Researcher: The target is alcohol dehydrogenase from Micrococcales: MRRCSRTACAAEAVATLTYDYADSMAVLGPLAFTREPHSYDLCARHAERTSAPRGWQIIRHVTLGEVGFTA

The starting antibody Fv, numbered sequentially along each chain, is: VH: EVQLVQSGAEVKKPGSSVKVSCKASGGTFSKSIISWVRQAPGQGLEWMGVIILEFGTINYAQKFQGRVTITADESTSTAYMELSSLRSEDTAVYYCARGGDNPADYSGFEYWGQGTLVTVSS VL: NFMLTQPHSVSESPGKTVTISCTRSSGSIGIQYVQWYQQRPGSAPTTVIYDDDYRHSGVPDRFSGSIDSSSNSASLTISGLKTEDEADYYCQSYDISTYELVFGGGTKLTVL

Predicted complex (target, then binder):
Amino acid sequence: MRRCSRTACAAEAVATLTYDYADSMAVLGPLAFTREPHSYDLCARHAERTSAPRGWQIIRHVTLGEVGFTA
Amino acid sequence: EVQLVQSGAEVKKPGSSVKVSCKASGGTFSKSIISWVRQAPGQGLEWMGVIILEFGTINYAQKFQGRVTITADESTSTAYMELSSLRSEDTAVYYCARGGDNPADYSGFEYWGQGTLVTVSS
Amino acid sequence: NFMLTQPHSVSESPGKTVTISCTRSSGSIGIQYVQWYQQRPGSAPTTVIYDDDYRHSGVPDRFSGSIDSSSNSASLTISGLKTEDEADYYCQSYDISTYELVFGGGTKLTVL
Repeated sequence: MRRCSRTACAAEAVATLTYDYADSMAVLGPLAFTREPHSYDLCARHAERTSAPRGWQIIRHVTLGEVGFTA
Repeated sequence: EVQLVQSGAEVKKPGSSVKVSCKASGGTFSKSIISWVRQAPGQGLEWMGVIILEFGTINYAQKFQGRVTITADESTSTAYMELSSLRSEDTAVYYCARGGDNPADYSGFEYWGQGTLVTVSS
Repeated sequence: NFMLTQPHSVSESPGKTVTISCTRSSGSIGIQYVQWYQQRPGSAPTTVIYDDDYRHSGVPDRFSGSIDSSSNSASLTISGLKTEDEADYYCQSYDISTYELVFGGGTKLTVL
């Protein structure tokens, strides 16, 4: 089971946040098939509150209100 | 596990500059998100700025824009904060602080340095 | 941009429960996470609560954090108060519109 990467969070991961340094984009999408060095798995709670640093865009490719989150 | 050790106390004259160091051990320095926070005597905490090493991004609080410079040296795992044009109201304890290893969550701190007292007096 | 307002001081007896409030002046408290820091006299701050309600490693379970959307505030609750809990407490959040971290003014907790 893939878990949320946020410290102390035990929730099941449902999304992957990936940083694309070439385009300065933080991309939040479905749970990625393979892990990448600059990607982080997140539960629904942490995915919903994700923000991008100054100078970066956040791109959301998934609707996180779907059935099947948490515990 | 992460430890932040800061340089020693400094006494400075008005109009000069101070450069405080923050040496990190533990964790991965290249993934570090290091902020600087100050506290004047008897006062609260005040955020000054951040360096996000993995992204190469530096952001300063509007109040300090133009006077503060934050840098890092990866070869020594050390971050620096330089404050110029010092005034007596800049007398404070200066802290470095670091979040966890998840860059998606750069809005808070898990580890704090011991603080560096900077006294500005004529 | 917004401010975080805390009471200047609170006091309570050992063994009792105290709640420290942190009220956001504009925008929803729930937009960004709230952290809580403890600062004992003469010491650097330490992190006690992050992400609204997660305890930092080593923090006793008598410390808890919560969010109240109706009052637009965060709270730090300390039950079973001990004299060692006497400290200044700061809440902190992130202003997404300015990309700045914002601290509350701090609350001095006295245990008497």

Modeller: All structures and binding changes here are computational predictions, unconfirmed by measurement.

Researcher: What does p.Tyr106Val do in the heavy chain (HC)? This CDR-H3 tyrosine lies against target Ala52 and Pro53 and hydrogen-bonds to the Ala52 backbone.

Modeller: Computed binding stays about level, so the starting design remains the reference, our best so far. Valine makes no lasting contact, but HC Asn102 picks up target Tyr19 and Tyr40, which may compensate.

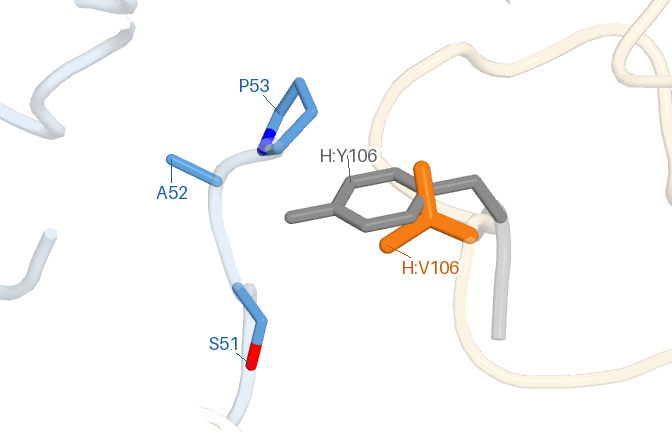
HC p.Tyr106Val beside target Ser51, Ala52 and Pro53, with the old side chain gray, the new orange and target residues blue. Dashes in these pictures mark polar contacts in a single prediction; the discussion ignores those that don't recur across predictions.

Researcher: And p.Tyr33Phe in the light chain (LC)? That CDR-L1 ring rests on target His46 and Arg49.

Modeller: Computed binding goes up, and this variant becomes the reference. Phenylalanine keeps both contacts and adds target Arg45. Losing the hydroxyl probably lets the ring settle better against this helix.

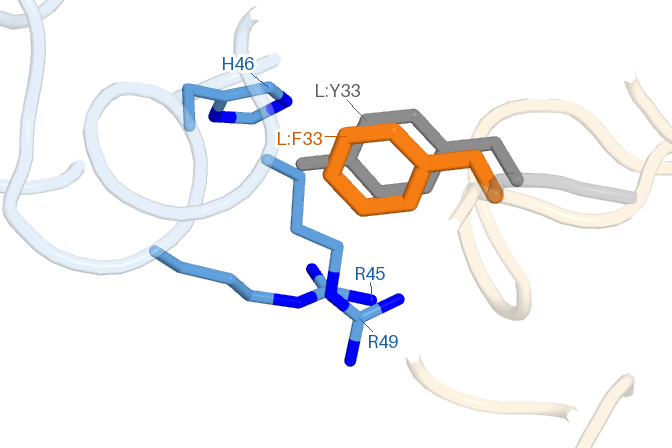
LC p.Tyr33Phe with target Arg45, His46 and Arg49.

Researcher: What about HC p.Ala104Asp in CDR-H3, where alanine's backbone hydrogen-bonds to target Tyr19?

Modeller: Predicted binding is essentially unchanged, and the substitution is set aside. Aspartate keeps that bond and touches target Leu17, while LC Tyr50 loses target Arg6. Gains and losses may cancel.

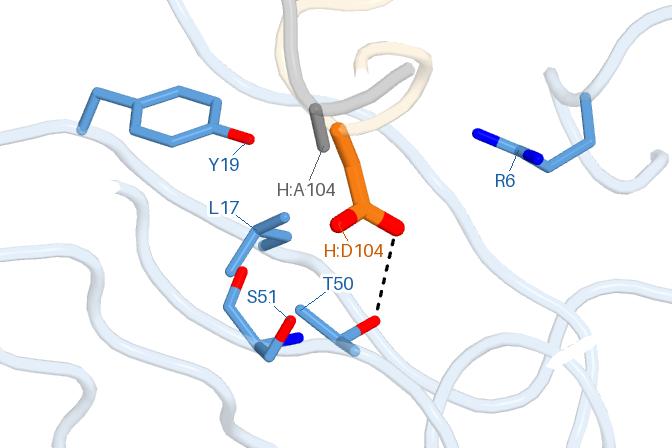
HC p.Ala104Asp with target Arg6, Leu17 and Tyr19.

Researcher: In CDR-L2, LC Asp52 forms salt bridges with target Arg45 and Arg49. How does p.Asp52Pro fare?

Modeller: Computed binding goes down sharply, so aspartate stays. The variant cannot be placed reliably, leaving its contacts unknown. Proline removes the charge that suits those arginines and may also distort the loop.

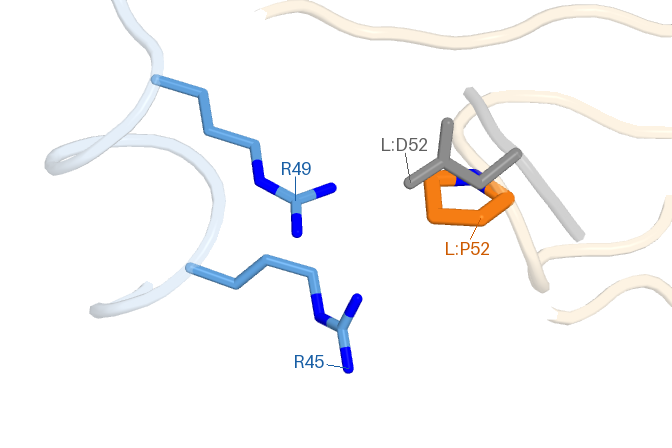
LC p.Asp52Pro with target Arg45 and Arg49.

Researcher: Neighbouring LC Asp51 makes a salt bridge with target Arg6 and hydrogen-bonds to target His46 and, through its backbone, Arg45. What does p.Asp51Gln do?

Modeller: It is predicted to diminish binding and is dropped. Glutamine keeps all three partners, but the salt bridge becomes a neutral hydrogen bond, and LC Phe33 loses target Arg45. The charge seems to matter.

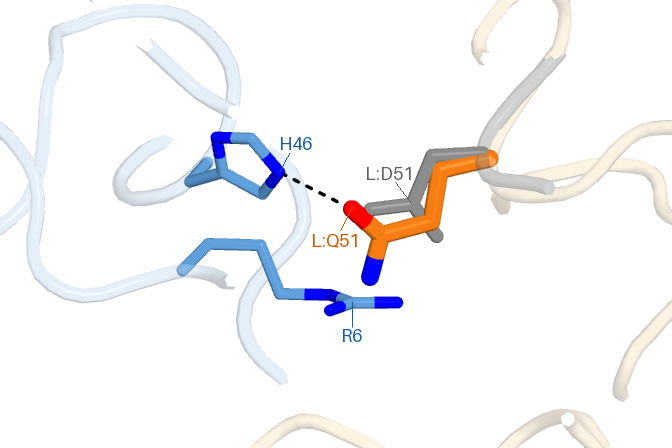
LC p.Asp51Gln with target Arg6 and His46.

Researcher: And HC p.Phe55Leu? This CDR-H2 phenylalanine sits among target Tyr19, Tyr21, Pro53 and Trp56.

Modeller: It is predicted to boost binding and joins the reference. Leucine touches the same four residues, and contacts appear elsewhere, including a salt bridge from HC Glu110 to target Arg6. A smaller hydrophobic side chain may fit this ring-lined patch more comfortably.

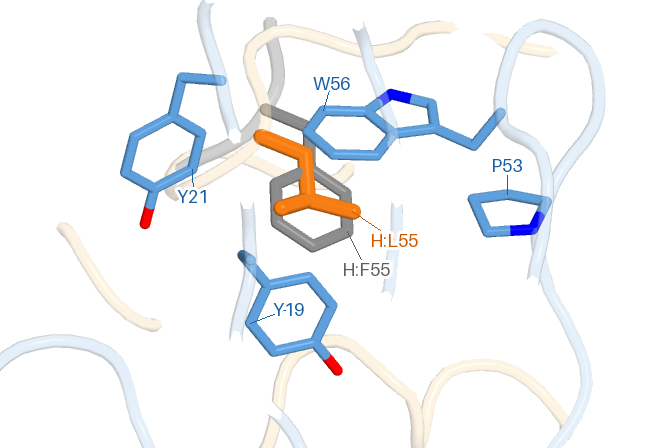
HC p.Phe55Leu with target Tyr19, Tyr21, Pro53 and Trp56.

Researcher: HC Asp101, in CDR-H3, only grazes target Tyr40. What happens with p.Asp101Glu?

Modeller: Computed binding hardly moves, and the reference stands. Glutamate is just as peripheral, so the same charge on a longer arm apparently adds little.

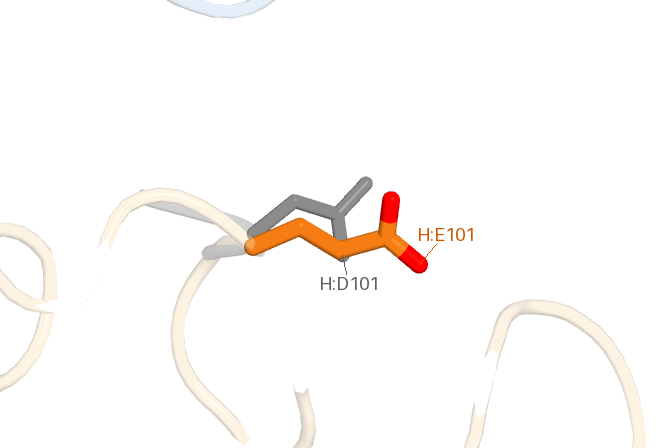
HC p.Asp101Glu, with no target residue near enough to draw.

Researcher: What of HC p.Pro103Arg, replacing a CDR-H3 proline that rests on target Tyr19 and Tyr40?

Modeller: Predicted binding is about the same, so proline stays. Arginine lies against target Arg6 instead, bringing like charges together. New contacts, including HC Ala104 with target Tyr19 and HC Thr57 with target Pro53, may offset that cost.

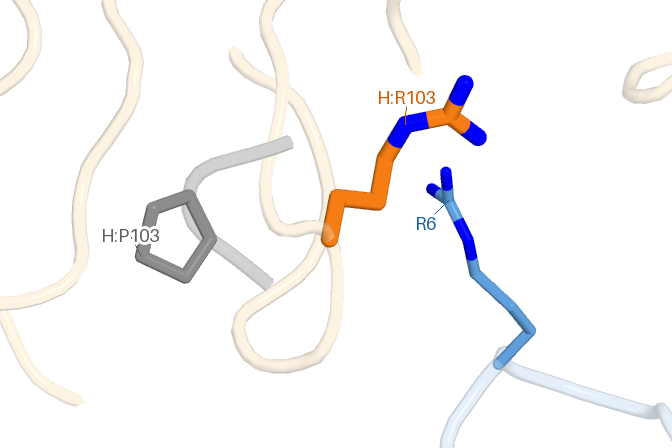
HC p.Pro103Arg near target Arg6, with the old binder overlaid on the new pose.

Researcher: In the same loop, HC Asp105 touches target Arg6 and forms a salt bridge with it. What about p.Asp105Thr?

Modeller: Computed binding holds steady, leaving the reference as it is. Threonine still touches Arg6 without the salt bridge, which may be dispensable because LC Asp51 also pairs with that arginine.

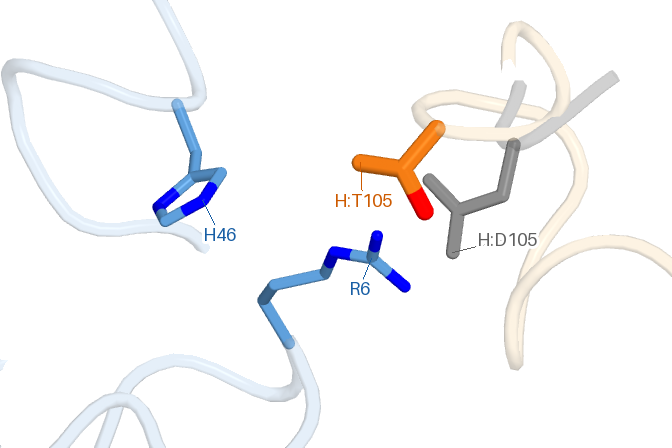
HC p.Asp105Thr with target Arg6 and His46.

Researcher: How does HC p.Ala104Asp fare on the current reference? Alanine still makes its backbone bond to target Tyr19.

Modeller: Here computed binding goes up, giving a new reference. Aspartate again keeps that bond and touches target Leu17, but now also forms a salt bridge with target Arg6, as HC Glu110 loses its own. HC Asn102 gains target Ser5 and Arg6. Only HC p.Phe55Leu separates the two backgrounds, so it may shift the fit enough for aspartate to reach the arginine.

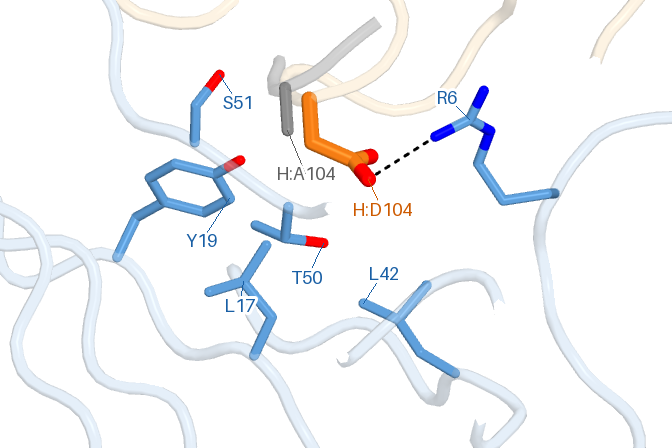
HC p.Ala104Asp with target Arg6, Leu17, Tyr19 and Leu42.

Researcher: LC Gln32, in CDR-L1, hydrogen-bonds to the backbone of target Arg49. What does p.Gln32Ser do?

Modeller: There is no clear change in predicted binding, and glutamine is retained. Serine scarcely reaches Arg49, suggesting that the lost bond contributes little.

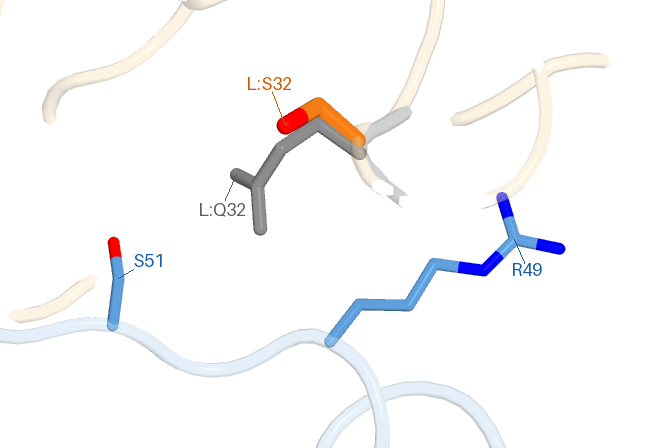
LC p.Gln32Ser with target Arg49 and Ser51.

Researcher: And LC p.Asp51Tyr, at the aspartate that links target Arg6, Arg45 and His46?

Modeller: It is predicted to diminish binding greatly and is discarded. Tyrosine keeps the backbone bond and leans on Arg6 and His46, but loses the salt bridge and the His46 hydrogen bond. Glutamine keeps the latter and is less bulky, which may explain its milder effect.

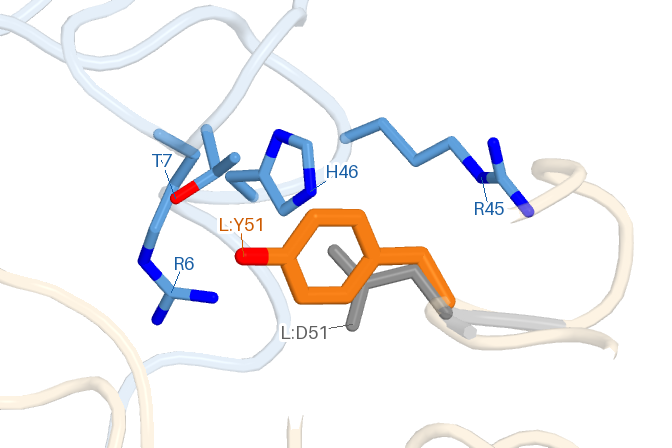
LC p.Asp51Tyr with target Arg6, Thr7, Arg45 and His46.

Researcher: What about LC p.Gln32Ala, at the glutamine bonded to target Arg49's backbone?

Modeller: Computed binding is much the same, so the reference holds. Like serine, alanine only brushes Arg49, again implying that this side chain is optional.

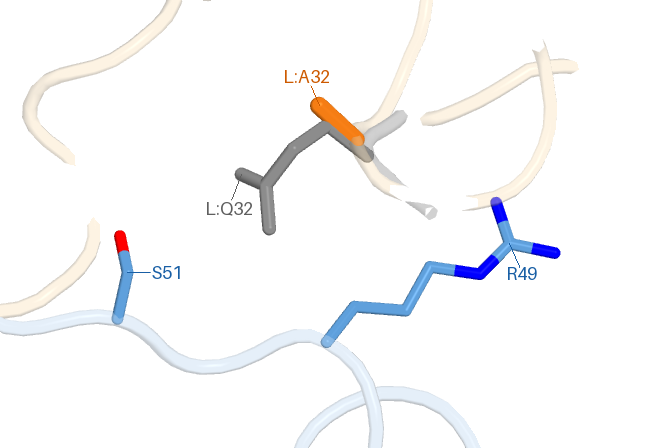
LC p.Gln32Ala with target Arg49 and Ser51.

Researcher: In CDR-H2, HC Glu54 hydrogen-bonds to target Tyr40 and, through its backbone, to target Tyr21. How does p.Glu54Tyr compare?

Modeller: Computed binding goes down a long way, and glutamate stays. Tyrosine keeps the backbone bond and touches target Tyr19, but the Tyr40 bond disappears and HC Asn102 loses target Ser5. The ring probably cannot replace the carboxylate's polar role and may disturb CDR-H3.

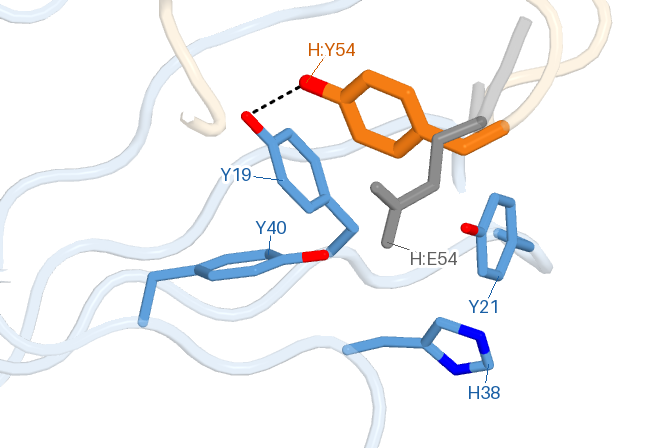
HC p.Glu54Tyr with target Tyr19, Tyr21, His38 and Tyr40.

Researcher: What happens with HC p.Pro103Ile, at the proline against target Tyr19 and Tyr40?

Modeller: This is predicted to diminish binding severely and is not kept. Isoleucine touches both tyrosines, but HC Asn102 loses target Ser5 and Tyr40 while gaining Thr7. Since arginine is tolerated, proline itself seems unnecessary; branching close to the backbone may be what unsettles the loop.

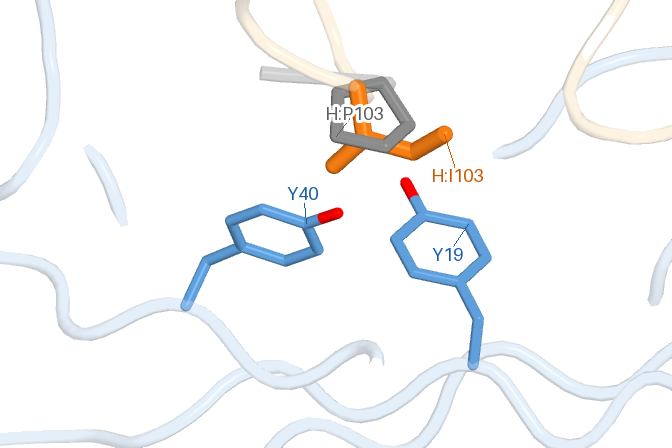
HC p.Pro103Ile with target Tyr19 and Tyr40.

Researcher: And HC p.Ile52Met in CDR-H2, where isoleucine rests on target Pro53?

Modeller: Computed binding goes down steeply, so isoleucine remains. Methionine still touches Pro53, so that contact does not explain it. HC Glu54 loses its bond to target Tyr21, and HC Asn102 loses packing with target Ser5 and Arg6, perhaps because the different shape displaces nearby loops.

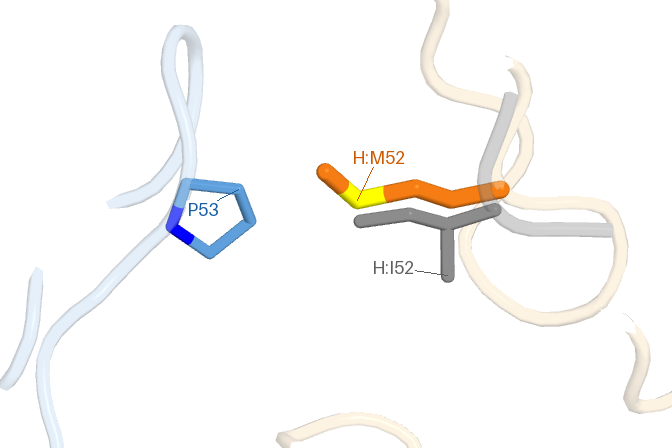
HC p.Ile52Met with target Pro53.

Researcher: LC Gly30, in CDR-L1, hydrogen-bonds through its backbone to target Arg49. What does p.Gly30Trp do?

Modeller: It is predicted to diminish binding heavily, and glycine stays. Tryptophan keeps the bond and lies against Arg49, but LC Gln32 loses its bond there and HC Leu55 loses target Pro53. The bulk may shift the whole binder.

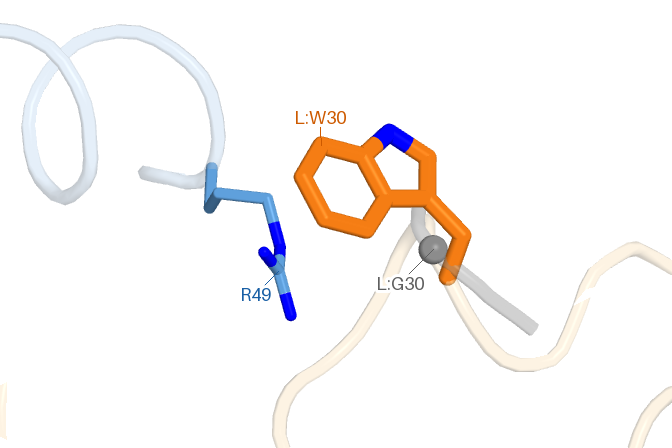
LC p.Gly30Trp with target Arg49.

Researcher: Which design is best overall?

Modeller: The one combining HC p.Phe55Leu/p.Ala104Asp with LC p.Tyr33Phe, whose computed binding is far above the start's. Its sequence is: VH: EVQLVQSGAEVKKPGSSVKVSCKASGGTFSKSIISWVRQAPGQGLEWMGVIILELGTINYAQKFQGRVTITADESTSTAYMELSSLRSEDTAVYYCARGGDNPDDYSGFEYWGQGTLVTVSS VL: NFMLTQPHSVSESPGKTVTISCTRSSGSIGIQFVQWYQQRPGSAPTTVIYDDDYRHSGVPDRFSGSIDSSSNSASLTISGLKTEDEADYYCQSYDISTYELVFGGGTKLTVL

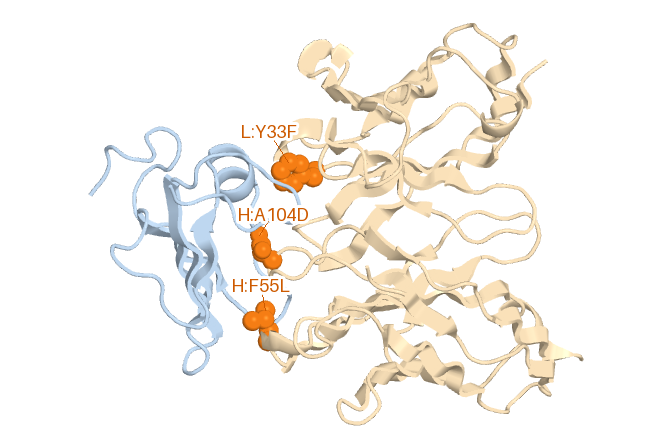
The whole final complex, with the target pale blue, the binder pale orange and side chains that differ from the start as orange spheres.

Researcher: What does this target want from a binder?

Modeller: The predictions favor acidic side chains facing its arginines: LC Asp51 and HC Asp104 at target Arg6, the latter helping once HC Leu55 is present, and LC Asp52 at the helix bearing target Arg45 and Arg49. Against that helix, they prefer phenylalanine to tyrosine at LC 33 and glycine to tryptophan at LC 30.

Around target Tyr19, Tyr21, Pro53 and Trp56, they favor compact hydrophobic residues, HC Leu55 and Ile52, with HC Glu54 bonding to target Tyr40 and HC Pro103 resting against it. LC 32 and HC 101, 105 and 106 tolerate the substitutions tried, without predicted gain.

To preserve predicted binding, avoid neutralizing LC Asp51, proline at LC 52, large aromatics at LC 30 or HC 54, methionine at HC 52 and isoleucine at HC 103. Even a side chain that keeps its own contacts can cost its neighbours theirs.